# Minibinder design review: a bacterial DUF2188 domain-containing protein

Target sequence: MQRMKTKYVHEGNYVAEVRVTLLEDETAWSPYLSIEDANRLDDVRDALRQGNLEAAARYGRIYELRPVAHQ

Starting binder: SIIKLKMKKIYSYEEKGNGILFVDKDRGTFLMIIKDENGDLYVNAFPEDDDEEDPSEEEIEEIVEEYFEEYEEEIEEILNQ

Folding the sequences together gives this model.
Amino acid sequence: MQRMKTKYVHEGNYVAEVRVTLLEDETAWSPYLSIEDANRLDDVRDALRQGNLEAAARYGRIYELRPVAHQ
Amino acid sequence: SIIKLKMKKIYSYEEKGNGILFVDKDRGTFLMIIKDENGDLYVNAFPEDDDEEDPSEEEIEEIVEEYFEEYEEEIEEILNQ
């Protein structure tokens, strides 16, 4: 069984929104990612850690987090 | 304790959106609420610990209801900026 899911990767002041495919068979106890999608998420995480937003944006939307100004 | 962060899209070939991220230290969960250009709300949650499984849709709905009950005015203010 396959299902599209949005995964979020948080590193520092950024969040990446990445679409992945979750795999699940009849005997699986929990959903899992393909090796390809797991590698994509790792690449996104590394790009965000390096501040390379251009590279990270290739995989999905990138959001910059800012503290709420009040407080 | 709760930490509030304002989200802003930086890189995209798509449209801009507004969002808020709550850091729920008691649950160990980040809760995201994003309003897109059409005014549609996207809600998701993910664990602070990468080794933990993502919350189910049912768990996300429960968390969202709690946060809207407690922080509705702040959420609307941020999402409508």

All structures and changes in binding described here are computed, not measured.

## 1. N44S/F46I/E53T

Engineered into the starting binder, N44S/F46I/E53T is predicted to loosen binding. Binder N44 and F46, on strand 4, originally rest against target Y8, while E53 has no stable partner. Smaller side chains may leave Y8 poorly covered, but the variant cannot be placed reliably on the target. The start remains the running best.

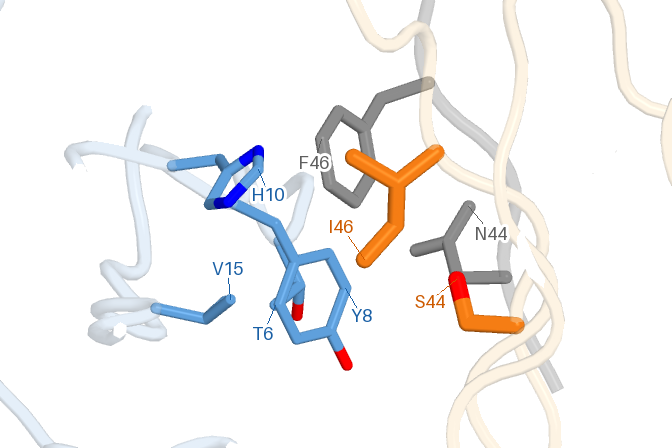
F46I and N44S, with old side chains gray, new ones orange, and target T6, Y8, H10 and V15 blue. Here and below, any dashes link polar atoms that lie close in one sampled model; the description keeps to bonds found in a majority of the models.

## 2. L5Y/D50Y

When you put L5Y/D50Y into the binder, predicted affinity rises sharply. Binder Y5 keeps the leucine's contacts with target L65, R66 and P67. Loop residue 50 trades a salt bridge with target R45 for packing against V9, L41 and R45 and hydrogen bonds to D42 and R45. Binder Y50 and E52 also gain backbone hydrogen bonds to target K7. Tyrosine's ring and hydroxyl seem to suit this partly greasy, partly charged patch, though neither swap is tested alone. Both carry forward.

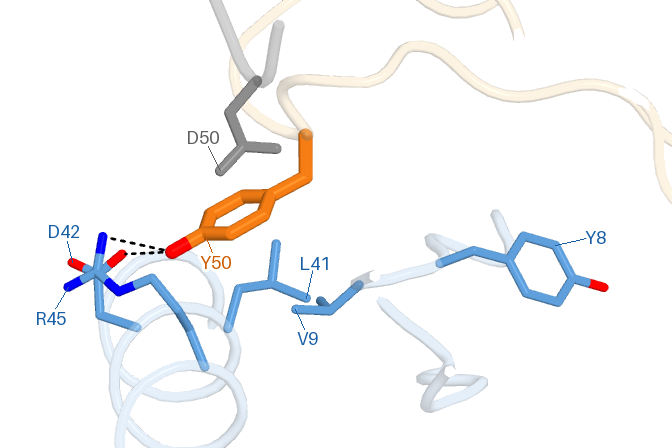
D50Y near target V9, L41, D42 and R45, with the old binder laid onto the new pose.

## 3. I10D/K25V/I34K

For the I10D/K25V/I34K variant, modelled binding is essentially unchanged. Binder position 10 gives up its packing and a backbone hydrogen bond with target I62 for a salt bridge with R61. Position 34 leaves target Y63, and position 25 stays unengaged. The binder shifts, bringing its F22 onto target V15 and L65, so gains may offset losses. The swaps are not kept.

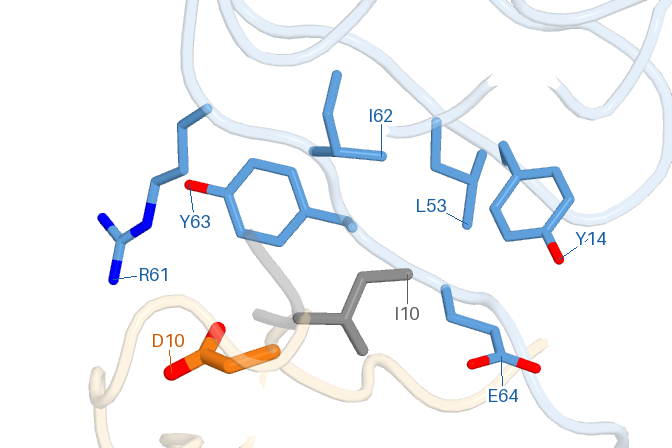
I10D among target Y14, L53, R61, I62 and E64.

## 4. K9D

If you make K9D in this binder, predicted binding goes up. The strand 1 lysine holds a positive charge close to target R61. Aspartate replaces that likely repulsion with a salt bridge and still lies against target R61 and Y63. D9 joins the running best.

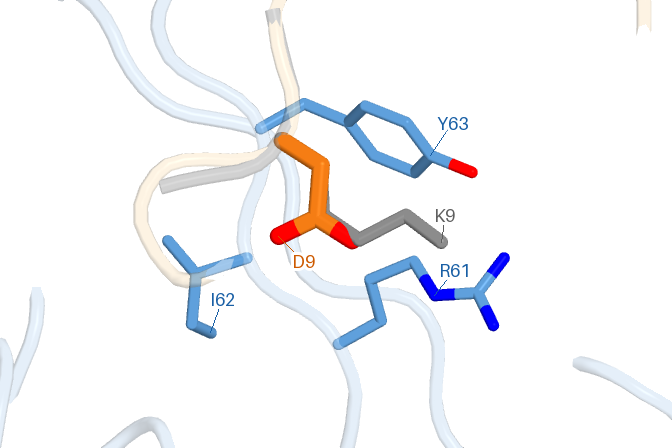
K9D beside target R61, I62 and Y63.

## 5. V23Q

Engineered into the running best, V23Q is expected to preserve binding. Neither side chain at this strand 2 position makes lasting contact with the target, which probably explains the indifference. The binder keeps V23.

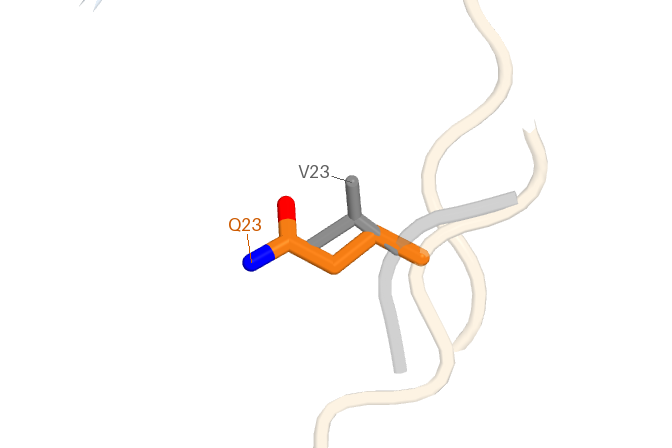
V23Q, with no target residue near enough to draw.

## 6. F46P/E74Q

When you put F46P/E74Q into the binder, computed affinity falls steeply. P46 still meets target Y8, and helix position 74 loses only a glancing contact with target V68. Proline lacks both an aromatic ring and a backbone NH, so it may cover Y8 less well and unsettle strand 4. Both swaps are dropped.

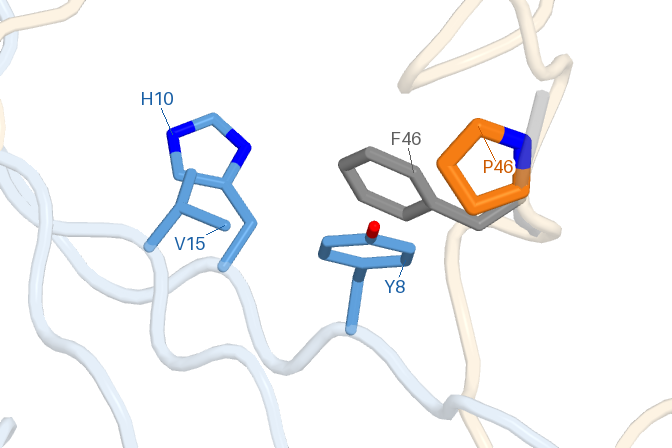
F46P near target Y8, H10 and V15.

## 7. L21A/E52D/E53R

For the L21A/E52D/E53R variant, predicted binding deteriorates. Alanine hardly reaches target L65, which binder L21 sits against. Position 52 loses its backbone hydrogen bond to target K7, and position 53 no longer grazes target S30 and P31. New contacts, including a hydrogen bond from binder E48 to target H10, apparently fail to compensate. The running best stands.

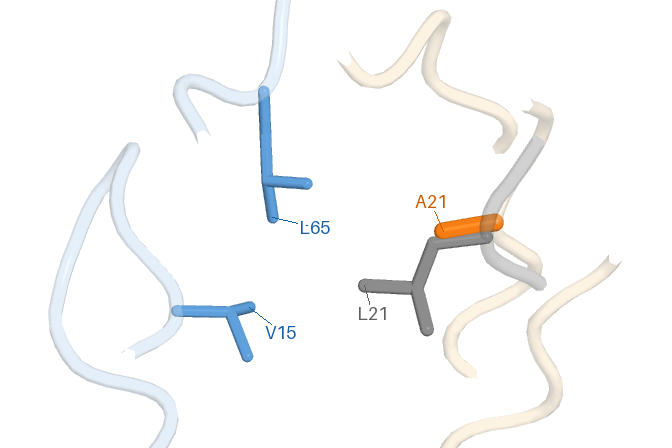
L21A beside target V15 and L65.

## 8. M32Y

If you make M32Y in this binder, modelled binding goes down. The strand 3 tyrosine retains contact with target Y8 and adds V15, while binder D54 stops packing against target K7. That loss also occurs in neutral trial 5, so the contacts do not explain the result. M32 stays.

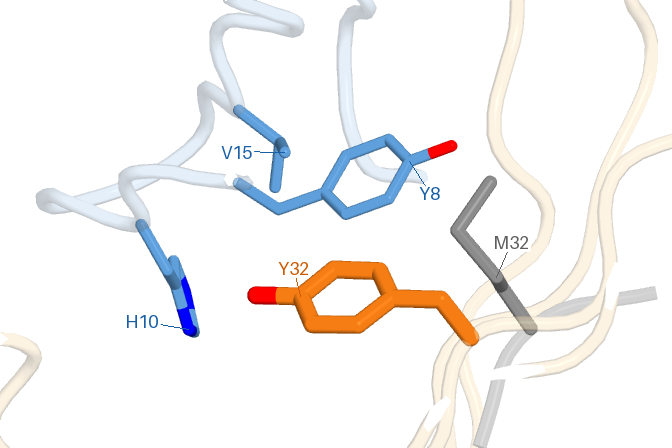
M32Y near target Y8, H10 and V15.

## 9. D9L/Y11F/D54I

Built into the running best, D9L/Y11F/D54I is predicted to loosen binding greatly. Beforehand, binder D9 pairs with target R61, D54 pairs with target K5 and K7, and Y11 touches target A57. Removing both acids from basic surroundings is a plausible cause, but the variant yields no trustworthy bound structure. It is set aside.

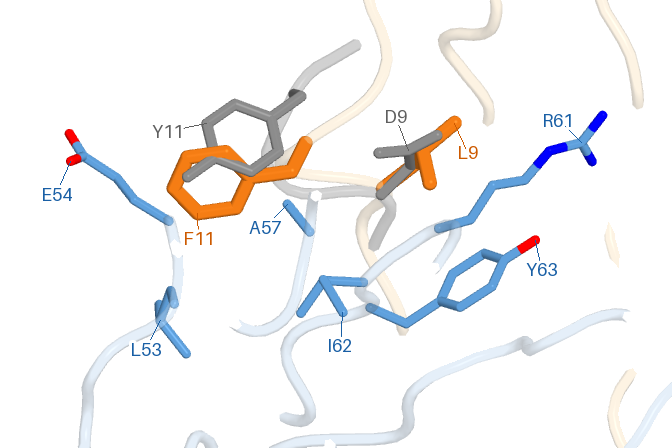
Y11F and D9L near target L53, A57, R61 and Y63.

## 10. F46D

When you put F46D into the binder, predicted affinity drops heavily. Packing against target Y8 gives way to a hydrogen bond with its backbone. Hydrogen bonds from binder Y50 to target R45 and from binder E52 to target K7 also disappear. This single swap suggests that position 46 needs a large nonpolar face, consistent with trials 1 and 6. F46 stays.

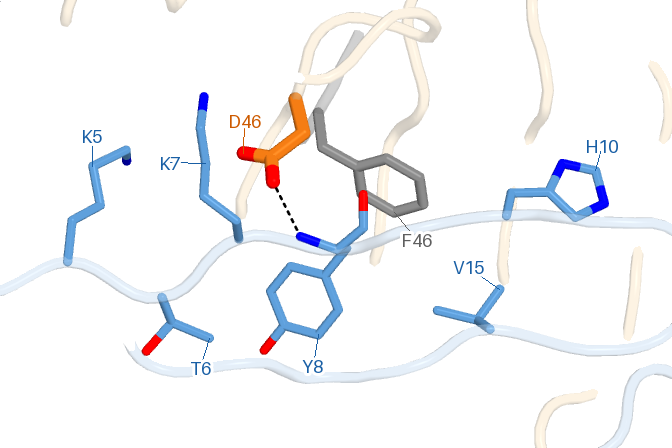
F46D near target K7, Y8, H10 and V15.

## 11. D9I

For the D9I variant, binding is expected to weaken. Isoleucine still lies against target R61 and Y63 but cannot form the salt bridge. Aspartate therefore seems to offer attraction of its own, beyond removing the original lysine's repulsion. D9 is retained.

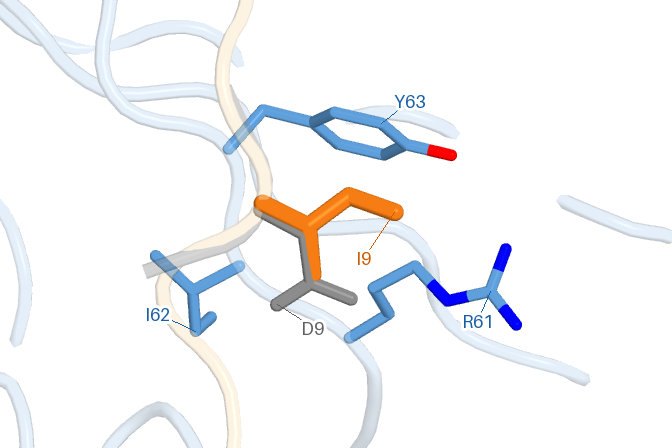
D9I beside target R61, I62 and Y63.

## 12. M7V/L21I/D54W

If you make M7V/L21I/D54W, computed binding goes far down. Binder V7 and I21 keep their predecessors' partners. W54 touches target K7 but forfeits the salt bridges to K5 and K7, and binder Y50 and E52 lose their backbone hydrogen bonds to K7. The loop is the likeliest source of trouble, though the strand swaps could contribute. None is kept.

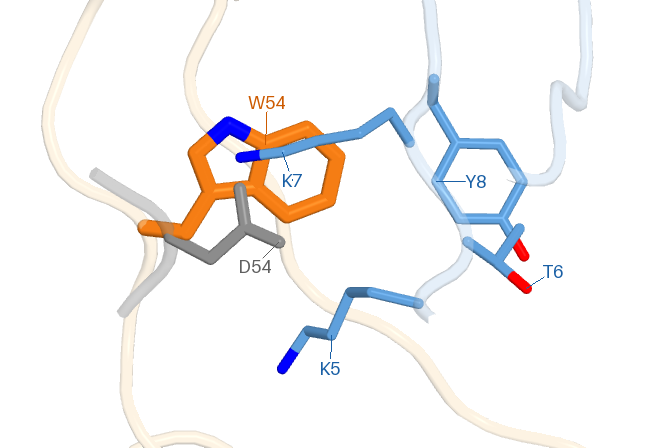
D54W near target K5, T6, K7 and Y8.

## 13. Y11V/F30S

Engineered into the running best, Y11V/F30S preserves predicted binding. Binder V11 touches target I62 as well as A57, while S30 loses the phenylalanine's contact with target H10. Added packing elsewhere, including binder M7 against target V15, may balance that loss. The running best is unchanged.

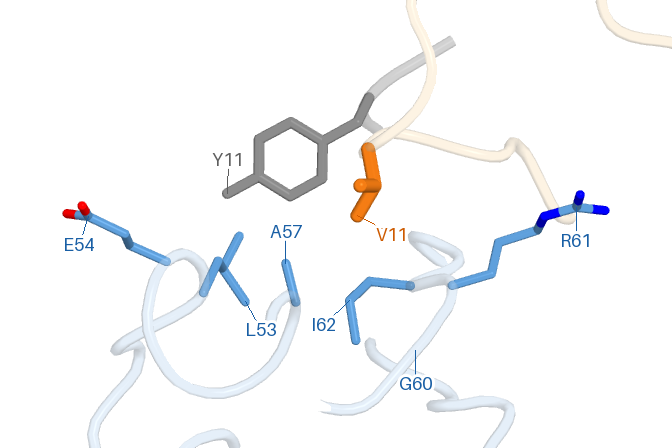
Y11V near target L53, A57 and I62.

## 14. Y5W

When you put Y5W into the binder, modelled affinity holds. Tryptophan covers the same target residues, L65, R66 and P67. Binder K6 and K8 gain packing against target R66, while binder K4 loses its hold on target V68. The larger ring appears to redistribute contacts without net benefit, and Y5 stays.

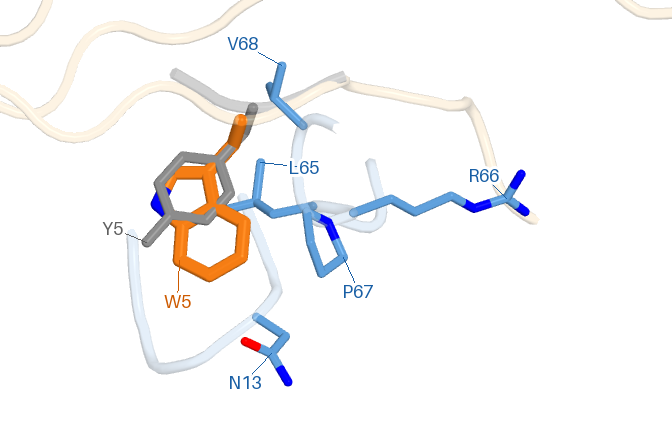
Y5W beside target L65, R66, P67 and V68.

## 15. I10D/F30L

For the I10D/F30L variant, predicted binding deteriorates. L30 still meets target H10, but the binder shifts, and position 10 loses its packing with target L53, I62 and E64 and its backbone hydrogen bond to I62. Unlike in trial 3, D10 gains no salt bridge, perhaps because binder D9 now competes for target R61. Neither swap is kept.

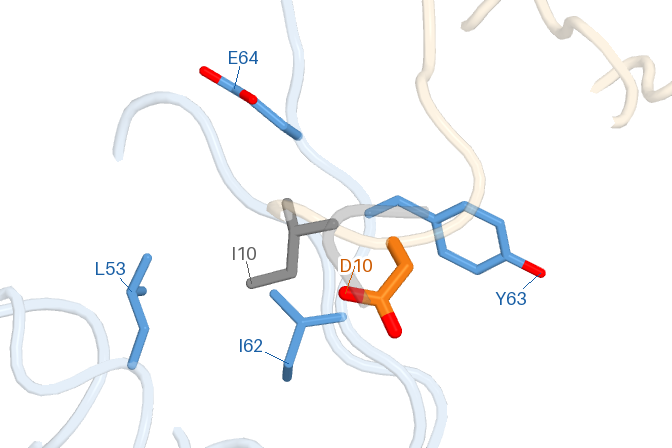
I10D among target L53, I62, Y63 and E64.

## 16. K6E/F30H/N44Y

If you make K6E/F30H/N44Y in this binder, expected binding goes up. E6 keeps the backbone hydrogen bond with target R66 and may suit its positive charge, although no salt bridge appears. H30 adds a hydrogen bond to target H10, and Y44 settles against target Y8, which N44 only brushes in the running best. Any of these could help, despite binder D51 now lying near the like-charged target D42. All three carry forward.

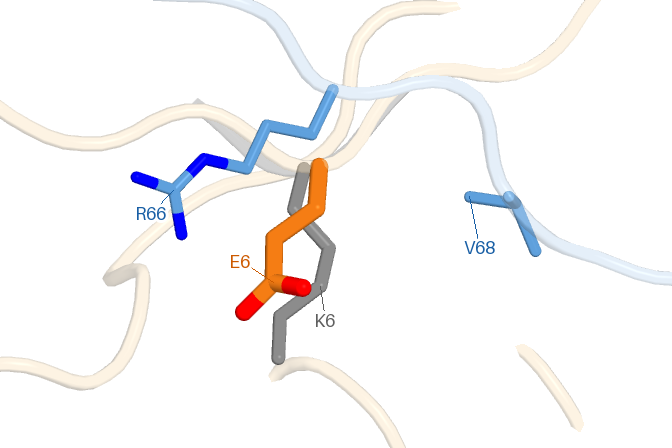
K6E beside target R66 and V68.

## 17. E6K/H30F

Engineered into the running best, E6K/H30F is predicted to loosen binding. F30 touches target H10 without the hydrogen bond, and K6 returns a positive charge near target R66 while adding contact with V68. Because binder Y44 remains, at least one of E6 and H30 appears to contribute. Both are retained.

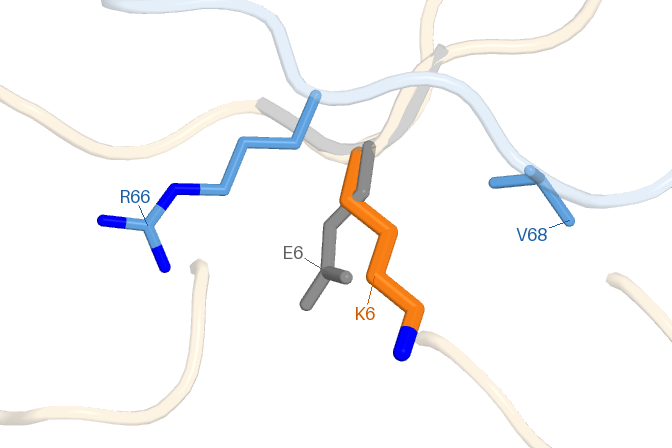
E6K beside target R66 and V68.

## 18. E6K/D9A/H30F

When you put E6K/D9A/H30F into the binder, predicted affinity falls sharply. The hydrogen bond to target H10 is lost again, and A9 touches target R61 and Y63 without a salt bridge. Only D9A separates this variant from trial 17, so the larger drop again points to the value of that charge pair. The swaps are discarded.

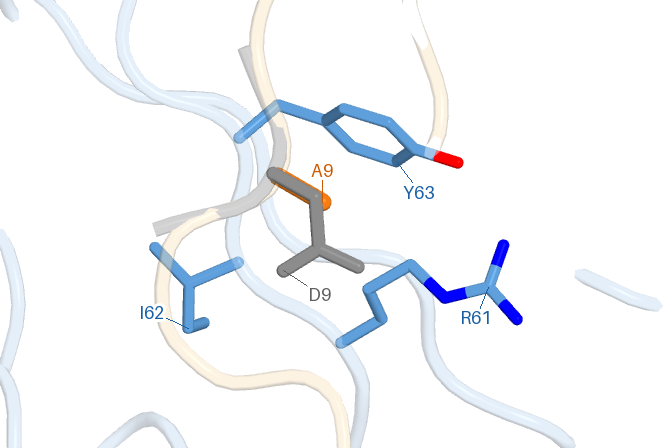
D9A beside target R61, I62 and Y63.

## The best design and what the target wants

The best design comes from trial 16. It carries L5Y/K6E/K9D/F30H/N44Y/D50Y, has a confidently modelled interface, and is predicted to bind far better than the start.

Final binder: SIIKYEMKDIYSYEEKGNGILFVDKDRGTHLMIIKDENGDLYVYAFPEDYDEEDPSEEEIEEIVEEYFEEYEEEIEEILNQ

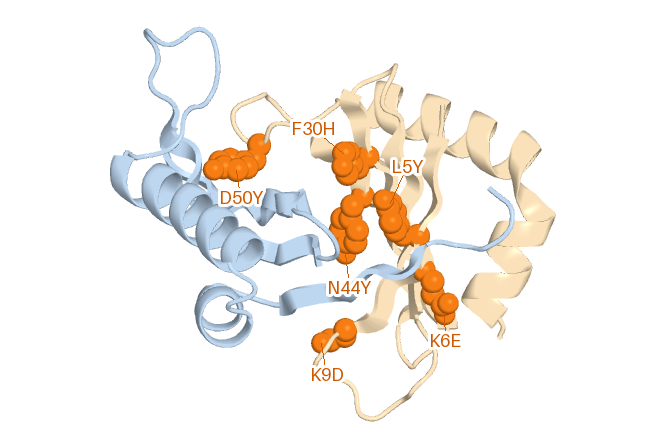
The final complex, with the target pale blue, the binder pale orange, and side chains that differ from the start as orange spheres.

The predictions favor a binder that pairs its backbone, through positions 4, 6, 8 and 10, with target V68, R66, E64 and I62. Nonpolar packing from binder positions 5, 7 and 21 surrounds target L65, with tyrosine and tryptophan comparable at 5. The clearest side-chain preferences, each backed by single swaps, are aspartate at 9 opposite target R61 and phenylalanine at 46 against target Y8.

Combined swaps support tyrosine at 50 against target V9, L41, D42 and R45, and an acid at 54 beside target K5 and K7. They also favor binder E6, H30 and Y44 as a set, with individual shares unresolved. Binder position 23 tolerates glutamine.

The predictions argue against removing the acids at 9 and 54, putting aspartate or proline at 46, and enlarging M32 to tyrosine. Shrinking L21, or adding an acid at 10 beside D9, also looks unfavorable, though each is seen only alongside other swaps.